# Mutations of a minibinder against a Mortierella alpina dienelactone hydrolase domain-containing protein

Target sequence: MGDGSKVMAWINAHGDYKKNHIDEIIRVAVEDLRKAGCTTFSIFGQCWGALMAVKAASEADSLFLAAGGPHPSFINIDAVKDVRAPLVLLASKDEADMIPVIESVKGKNFPVESFHSRFDNMHHGWTGGRGDWTQPEQFKAGLEAVDQLGAYFAKVATHAESKL

Starting binder sequence: MVRDREVNAESWEEVQAIARERDAPFGSSLAVVSPDPRGRAVLYAVFFDEDGEVVARARITIP

A model of the two together, with the target as the first chain:
């Protein structure tokens, strides 16, 4: 197991959505994609990044059509209470059951249902820096997670376009 | 001094490799995604170092 105190120290020092300007970094990313011609946006993050994605999608004027990510950290019912978009949560064996979180946002009546899946043979971080995609199992599961995320993001974008 | 560099990744293997090299010590990243209705997706991923600084941004276009 990694050193959880080092992770928590980093989050306390650098990982606050507003205080550490994560919201501004996200705005820069959105504007860069706008310059490239993009018009619809979703957001995801790995680990702590999933919490940042949810916080971005919880802003009163959020433009995001969906939020979540693989092996999400800190995603519980409280974390998603103000989210304004459906969730996409891809757990490894090391995260808590995502079903209660998904259930807690059903009352918001998003036009696209939230999505979850679980990779019981993968560990926390397998799609990111703690993964090793030279290992065939991790590579295959990583690409499957990318396919699931991509399919979900396409679904919400297609739905948003149909409401014109 | 600006350590932030924008790179174009052509595959998810490249994005994961960036995360493995750059997103130490905790393997966390954040990405804004825009699916193109014509079947292409554009992604802008952001990677952080142990000092909280952005050390890389990766743009990937999925064919």
């Amino acid at each position: 197991m990694g050193d959880g105190s080092k992770v928590m120290a980093w989050i306390n020092a650098h990982g606050d959505y507003k205080k550490n300007h994560i919201d501004e970094i996200i705005r820069v990313a959105v504007e860069d994609l706008r310059k490239a011609g993009c018009t619809t946006f979703s957001i995801f993050g790995q680990c702590w990044g999933a919490l940042m994605a949810v916080k971005a999608a919880s802003e009163a004027d959020s433009l995001f059509l969906a939020a979540g990510g693989p092996h999400p950290s800190f995603i519980n019912i409280d974390a998603v209470k103000d989210v304004r978009a459906p969730l996409v949560l891809l757990a490894s064996k090391d995260e808590a059951d995502m079903i209660p979180v998904i259930e807690s946002v059903k009352g918001k009546n998003f036009p696209v249902e939230s999505f979850h899946s679980r990779f019981d043979n993968m560990h926390h971080g397998w799609t990111g820096g703690r993964g090793d995609w030279t290992q065939p199992e991790q590579f295959k599961a990583g690409l499957e997670a990318v396919d699931q995320l991509g399919a979900y993001f396409a679904k919400v974008a297609t739905h948003a376009e149909s409401k014109l | 001094m600006v350590r932030d560099r924008e790179v174009n990744a052509e595959s998810w293997e490249e994005v994961q490799a960036i995360a493995r090299e750059r997103d130490a010590p905790f393997g966390s990243s954040l990405a804004v995604v825009s699916p193109d209705p014509r079947g292409r997706a554009v992604l802008y991923a952001v990677f952080f170092d142990e000092d909280g600084e952005v050390v890389a941004r990766a743009r990937i276009t999925i064919p």

The 63-residue binder laid its first strand alongside the target strand from Ser42 to Gln46, pairing backbone to backbone. Its second strand and the following loop covered the target helices bearing Trp10, Ile25 and Leu33, while its own helix lay near target Trp133. All structures and binding changes described here were computational predictions, not experimental observations.

Each mutant was compared with the parent, meaning the best design up to that point. Mutated residues belong to the binder, and the residues they touch belong to the target.

## The first strand and its surroundings

The first mutant had valine in place of Pro25, which had grazed target Arg130, and arginine in place of Pro35, which had rested on Phe153, Ala154 and Ala157. The pair was predicted to strengthen binding, and this mutant became the parent. Val25 lay against Trp10, while Arg35 formed a hydrogen bond with Thr158 and a salt bridge with Glu161. Either the nonpolar contact or the charge pairing could have been responsible.

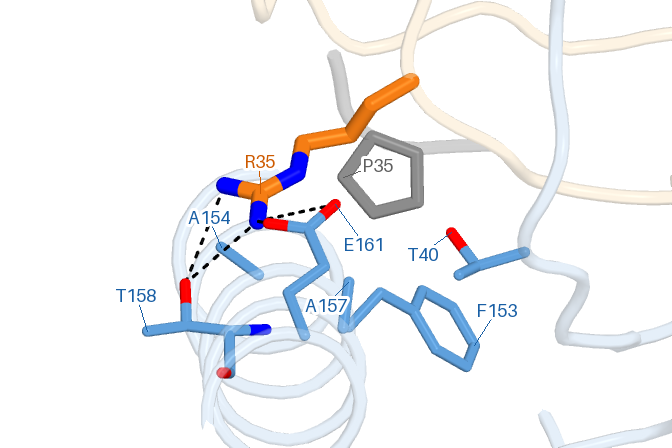
Arginine in place of Pro35 near target Phe153, Thr158 and Glu161, with the old side chain gray, the new one orange and target residues blue. These views use one predicted model apiece and draw its polar contacts as dashes; a bond that most other predictions lack is treated as absent in the text.

Methionine in place of Ser34 was combined with glutamate in place of Asp36. The serine had touched target Cys38 and Phe41 and hydrogen-bonded to the Thr40 backbone, whereas the aspartate only brushed Cys38. Introducing both lowered the predicted affinity. Met34 reached Leu33 but lost the hydrogen bond, and binder Arg35 lost its bond to Thr158. Glu36 remained peripheral. A small polar residue may suit position 34, although neither mutation was tested alone.

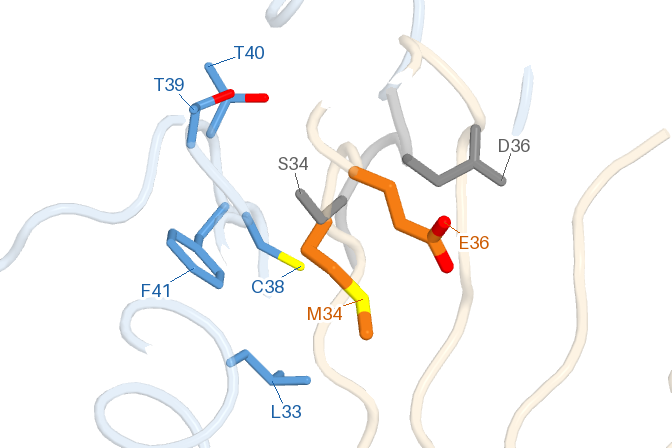
Methionine in place of Ser34 and glutamate in place of Asp36, with target Leu33, Cys38, Thr40 and Phe41.

Arginine in place of Glu10 reversed the charge of a loop residue with no lasting target contact. It had little consequence for modelled complex formation, and the parent was kept. The arginine found no partner either.

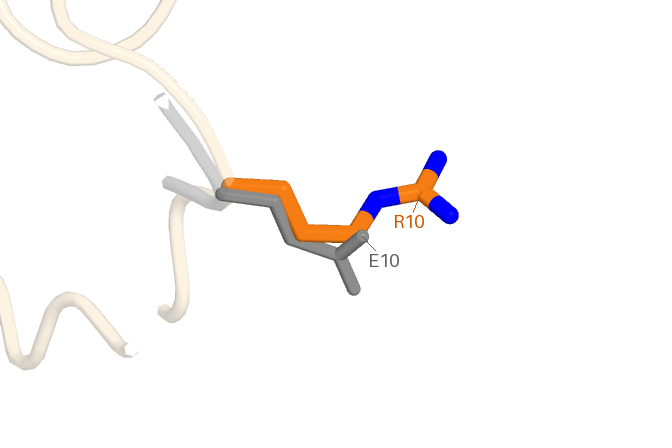
Arginine in place of Glu10, with no target residue near enough to be drawn.

The next mutant had glutamate in place of Gln16, which had touched target Thr127 and Trp133, and phenylalanine in place of Leu30, which had sat among Ile26, Ile43, Gly49, Met52 and Ala53. These left the computed affinity about the same and were not retained. Glu16 hydrogen-bonded to Gln46, and Phe30 lay against Ile22, Ile25, Ile26 and Trp48, apparently trading one hydrophobic patch for another.

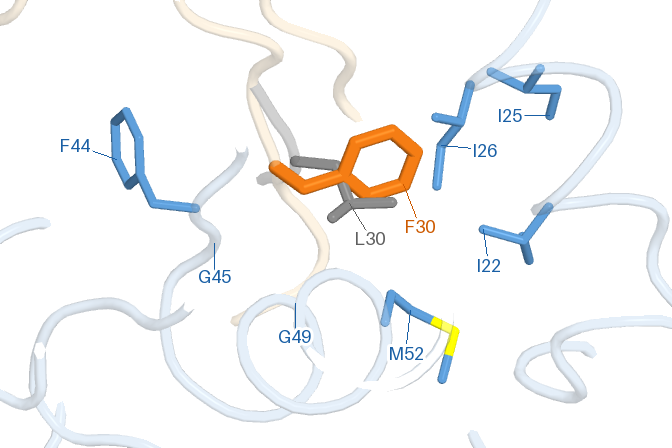
Phenylalanine in place of Leu30, with target Ile22, Ile25, Ile26 and Met52.

Lysine in place of Arg35 altered the residue that bonded to target Thr158 and Glu161. Predicted binding was essentially unchanged, and arginine stayed. Lysine kept the salt bridge without the hydrogen bond, suggesting that the bond to Thr158 was dispensable.

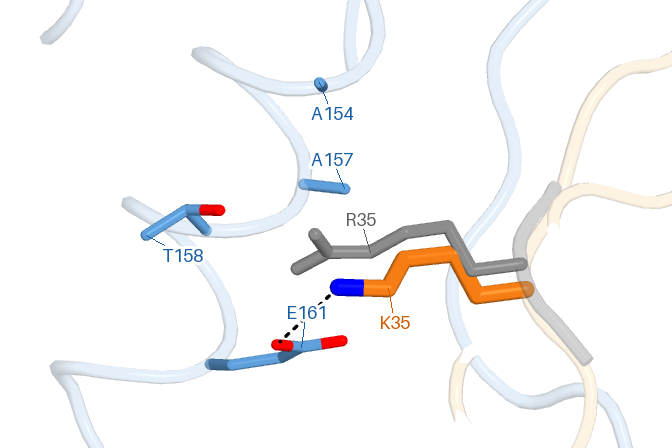
Lysine in place of Arg35, with target Ala157, Thr158 and Glu161.

## The loops at either end of the first strand

Serine in place of Pro37 removed a ring that had leaned on target Gly37. The binder kept roughly its expected affinity, and the parent stood. Ser37 made no stable contact, so the proline's contact probably contributed little.

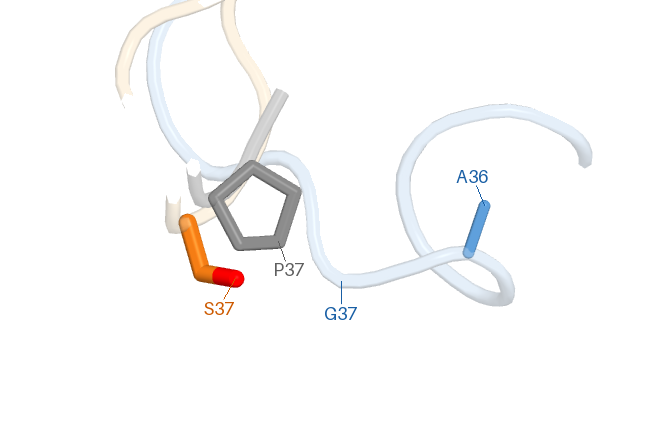
Serine in place of Pro37, with target Ala36 and Gly37.

Alanine in place of Phe26, which had touched target Val7, was paired with aspartate in place of Ser28, which had skimmed Gln46, Cys47 and Trp48. The modelled complex showed no clear difference in strength, and neither mutation was kept. Ala26 lost touch with the target, while Asp28 lay against Trp48 and hydrogen-bonded to its backbone. The effects may have been small or may have cancelled.

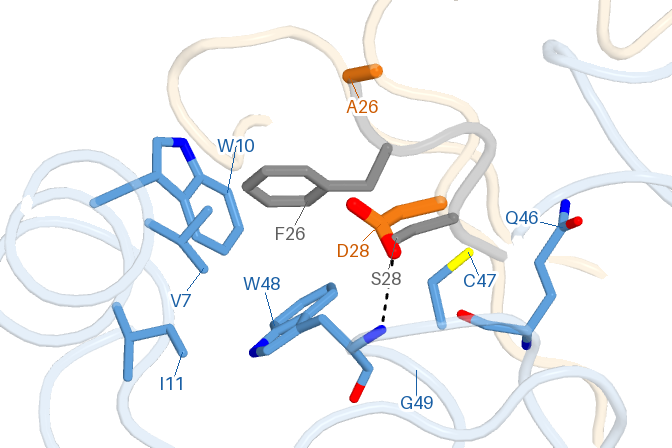
Aspartate in place of Ser28 and alanine in place of Phe26, with target Val7, Trp10 and Trp48.

Leucine in place of Phe26 changed the same neighbor of target Val7 on its own. It left the predicted affinity much as before and was set aside. Leu26 had no persistent contact, implying that the aromatic ring had added little.

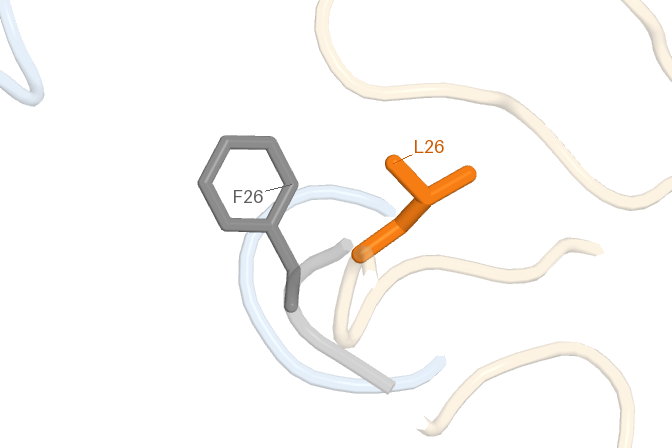
Leucine in place of Phe26, with the old binder overlaid on the new pose and no target residue near enough to be drawn.

## The strands facing the target's Asp32 helix

One mutant carried methionine in place of both Val32 and Arg35. The valine had nestled among target Ala29, Val30, Leu33, Phe41 and Phe64, and the arginine had engaged Thr158 and Glu161. The pair was predicted to weaken binding and was dropped. Met32 touched only Ala29 and Ile43, and the uncharged Met35 could form no salt bridge. Poorer fit in the pocket, loss of charge pairing, or both could explain this.

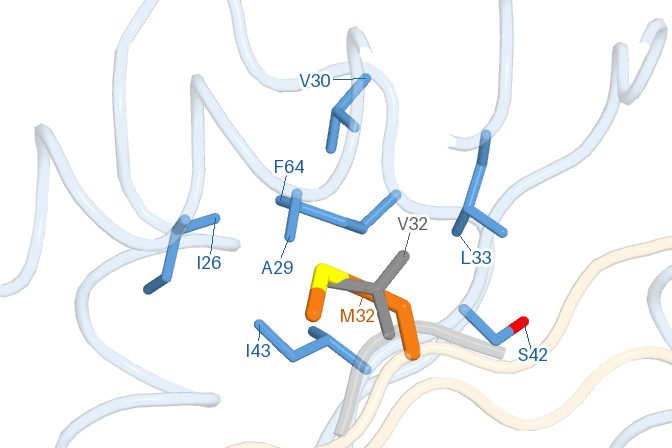
Methionine in place of Val32, with target Ala29, Val30, Leu33, Ile43 and Phe64.

Valine in place of Arg59 altered a third-strand residue that formed a salt bridge with target Asp32. The computed affinity hardly moved, and the parent remained. Val59 did not engage the target, but binder Tyr44 now hydrogen-bonded to Asp32, perhaps compensating.

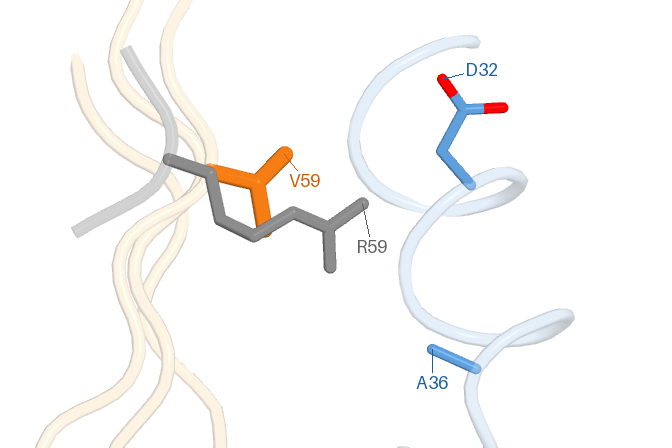
Valine in place of Arg59, with target Asp32 and Ala36.

Leucine in place of Tyr44 changed a second-strand residue lying on target Ala29, Asp32 and Leu33. The consequence for complex formation was a predicted gain, making this the new parent. Leu44 kept Ala29 and Leu33 but no longer pressed on Asp32. Farther away, binder Trp12 gained contact with Gln46 and a hydrogen bond to the Thr127 backbone. A medium-sized aliphatic side chain probably fitted the nonpolar helix face better and let the binder settle differently.

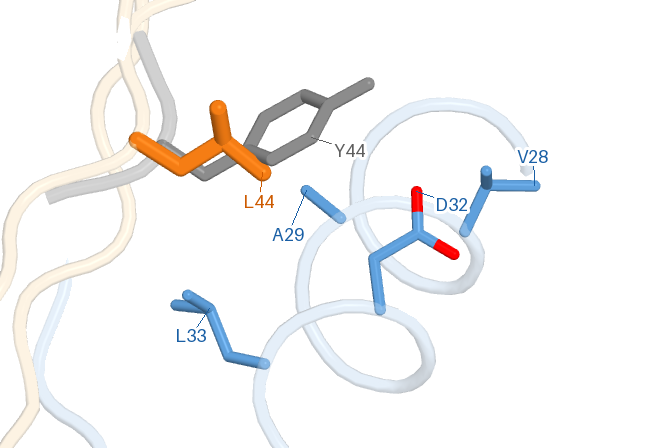
Leucine in place of Tyr44, with target Ala29, Asp32 and Leu33.

## The binder helix and second strand

Methionine in place of Gln16, then touching target Gly128, accompanied tyrosine in place of Phe48, which sat among Trp10, Ile22, Ile25 and Trp48. Introducing them decreased the predicted affinity, so the parent was retained. Met16 lay on Thr127 and Trp133, Tyr48 lost Ile22, and binder Trp12 lost its new contacts. A hydroxyl may be unwelcome in this hydrophobic cluster, but the methionine could also have been responsible.

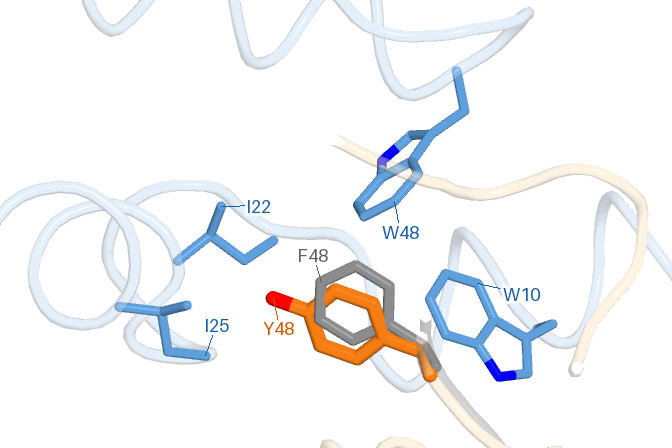
Tyrosine in place of Phe48, with target Trp10, Ile22, Ile25 and Trp48.

Serine in place of Phe48, in the same cluster, came with methionine in place of Leu43, which had touched target Phe44. This mutant weakened modelled binding and was discarded. Met43 preserved its contact, whereas Ser48 merely grazed Trp10. Removing the ring from the cluster was the likelier cause, though it was not isolated.

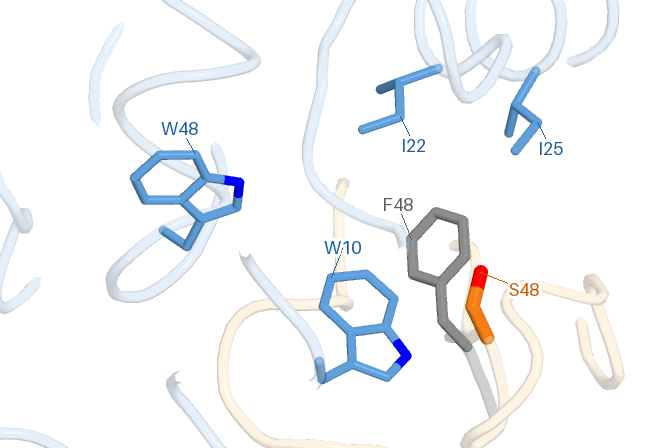
Serine in place of Phe48, with target Trp10, Ile22, Ile25 and Trp48.

Aspartate in place of Gln16, beside target Gly128, was combined with leucine in place of Arg57, which in this parent formed a salt bridge with Asp32. Together they lowered the expected affinity and were not kept. Both new side chains made only glancing contact, and binder Trp12 lost Gln46, Thr127 and Trp133. The missing salt bridge or the loosened helix may have mattered. Negative charge alone was a doubtful explanation, since glutamate had been tolerated at position 16 in an earlier pair.

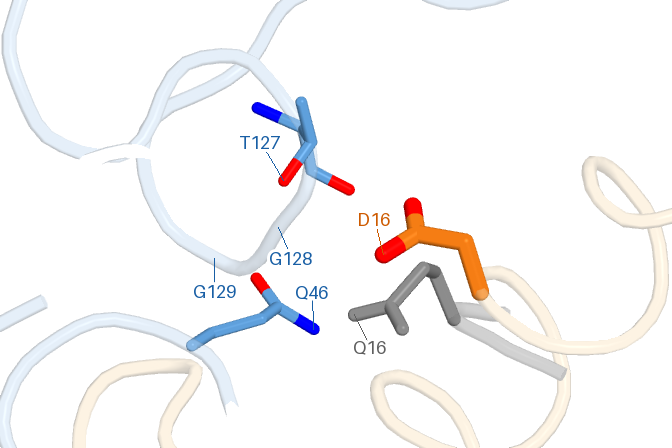
Aspartate in place of Gln16, with target Gln46, Thr127 and Gly128.

## The loops near target Trp10 and the adjoining strands

Proline in place of Phe26, by now touching target Val7 and Trp10, was paired with serine in place of Asp51, whose backbone hydrogen-bonded to His14. The calculations indicated a gain in complex formation, and the mutant became the parent. Pro26 lay against Gly129, binder Ser28 settled on Trp10 and Trp48, and Ser51 kept the backbone bond. Because alanine and leucine at position 26 had brought no gain, proline may have acted by restraining the loop's shape.

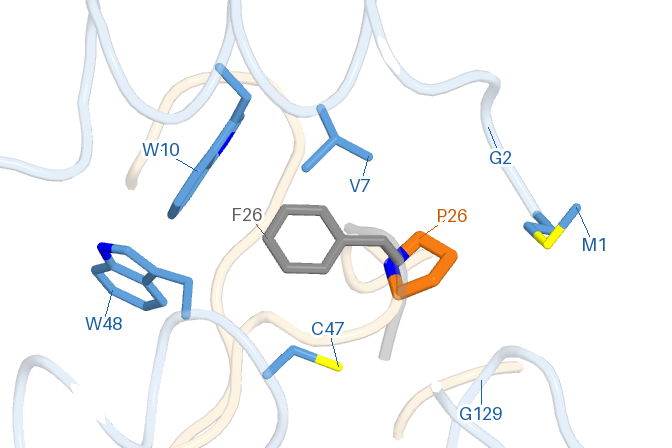
Proline in place of Phe26, with target Val7, Trp10, Trp48 and Gly129.

Alanine in place of Leu44 shortened the side chain resting on target Ala29 and Leu33. It decreased the computed affinity, and leucine stayed. Ala44 still touched both residues, but binder Trp12 lost Gln46 and the bond to Thr127. Taken with the tyrosine result, this suggested that an intermediate size seated the binder best.

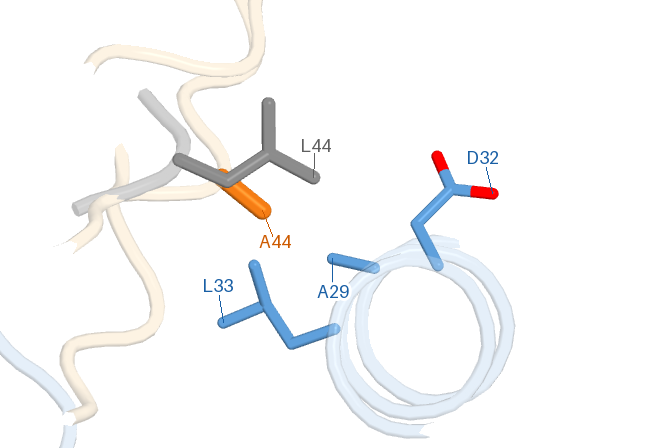
Alanine in place of Leu44, with target Ala29, Asp32 and Leu33.

Aspartate in place of Ser51 restored the original residue at the backbone contact with target His14. Predicted binding was about unchanged, and serine was retained. The hydrogen bond persisted, as it needed no particular side chain. This reversal pointed to Pro26 as the source of the earlier gain.

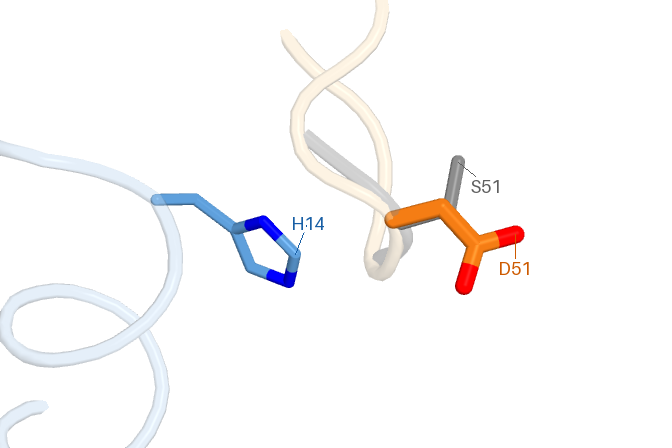
Aspartate in place of Ser51, with target His14.

Phenylalanine in place of Gly52 was combined with glutamate in place of Asp36. The glycine had lightly touched target Trp10 and His14, and the aspartate Cys38. Introducing the pair lowered the modelled affinity, and the parent stood. Phe52 reached Trp10, His14, Gly15, Asn20 and Trp48, but binder Ser28 and Phe48 both lost Trp10. The ring may have displaced better contacts. Glu36 again barely met the target, yet had now appeared in two weaker predictions and could not be excluded.

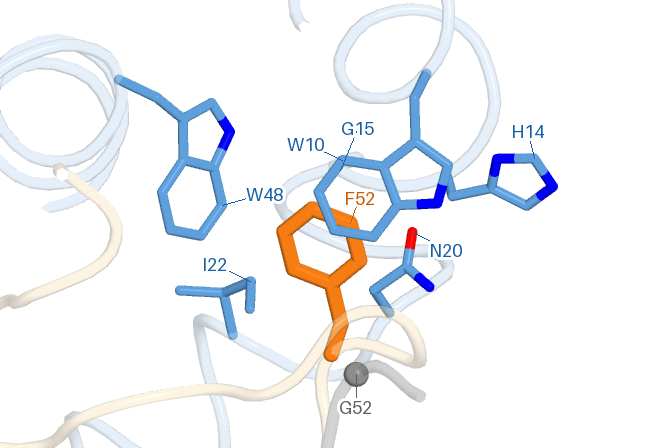
Phenylalanine in place of Gly52, with target Trp10, His14, Asn20 and Trp48.

Glycine in place of Ser28, which lay on target Trp10 and Trp48, came with asparagine in place of Ser29, which bonded to Gln46 through both backbone and side chain. They made no appreciable difference to predicted complex formation and were not adopted. Gly28 only skimmed the target, and Asn29 lost the side-chain bond but kept the backbone pairing, which probably mattered more.

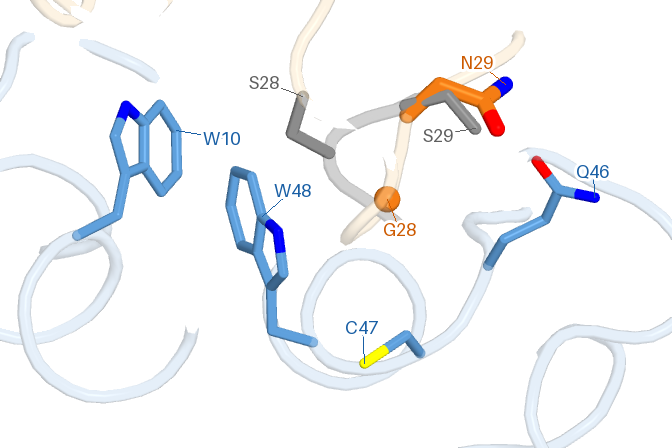
Asparagine in place of Ser29 and glycine in place of Ser28, with target Trp10, Gln46 and Trp48.

## The complete interface

The best design carried Val25, Pro26, Arg35, Leu44 and Ser51. It was predicted to bind far better than the starting binder, with a confidently modelled interface.

Final binder sequence: MVRDREVNAESWEEVQAIARERDAVPGSSLAVVSRDPRGRAVLLAVFFDESGEVVARARITIP

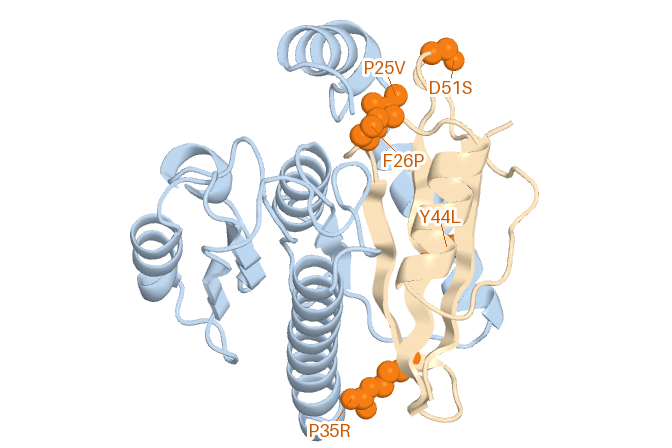
The final complex, with the target pale blue, the binder pale orange and the side chains that differ from the start as orange spheres.

The predictions favored a binder that paired its residues 29, 31 and 33 with the backbone of target Gln46, Phe44 and Ser42, and surrounded that pairing with well-fitted hydrophobic side chains. Binder position 44 preferred leucine to tyrosine or alanine against target Ala29 and Leu33. Position 30 accepted leucine or phenylalanine, and position 26 favored proline. Binder Trp12, never mutated, anchored the helix against target Phe44 and Trp133.

Evidence resting partly on paired mutations also favored phenylalanine at binder position 48 in the target's Trp10 cluster, compact valine at 32, serine at 34, and arginine or lysine at 35 opposite target Glu161. With the same caveat, the predictions argued against bulk at 52, methionine at 32 or 34, glutamate at 36, polar groups at 48, and removing the positive charge at 35 or 57. Additional contacts did not reliably improve predicted binding when existing ones were displaced.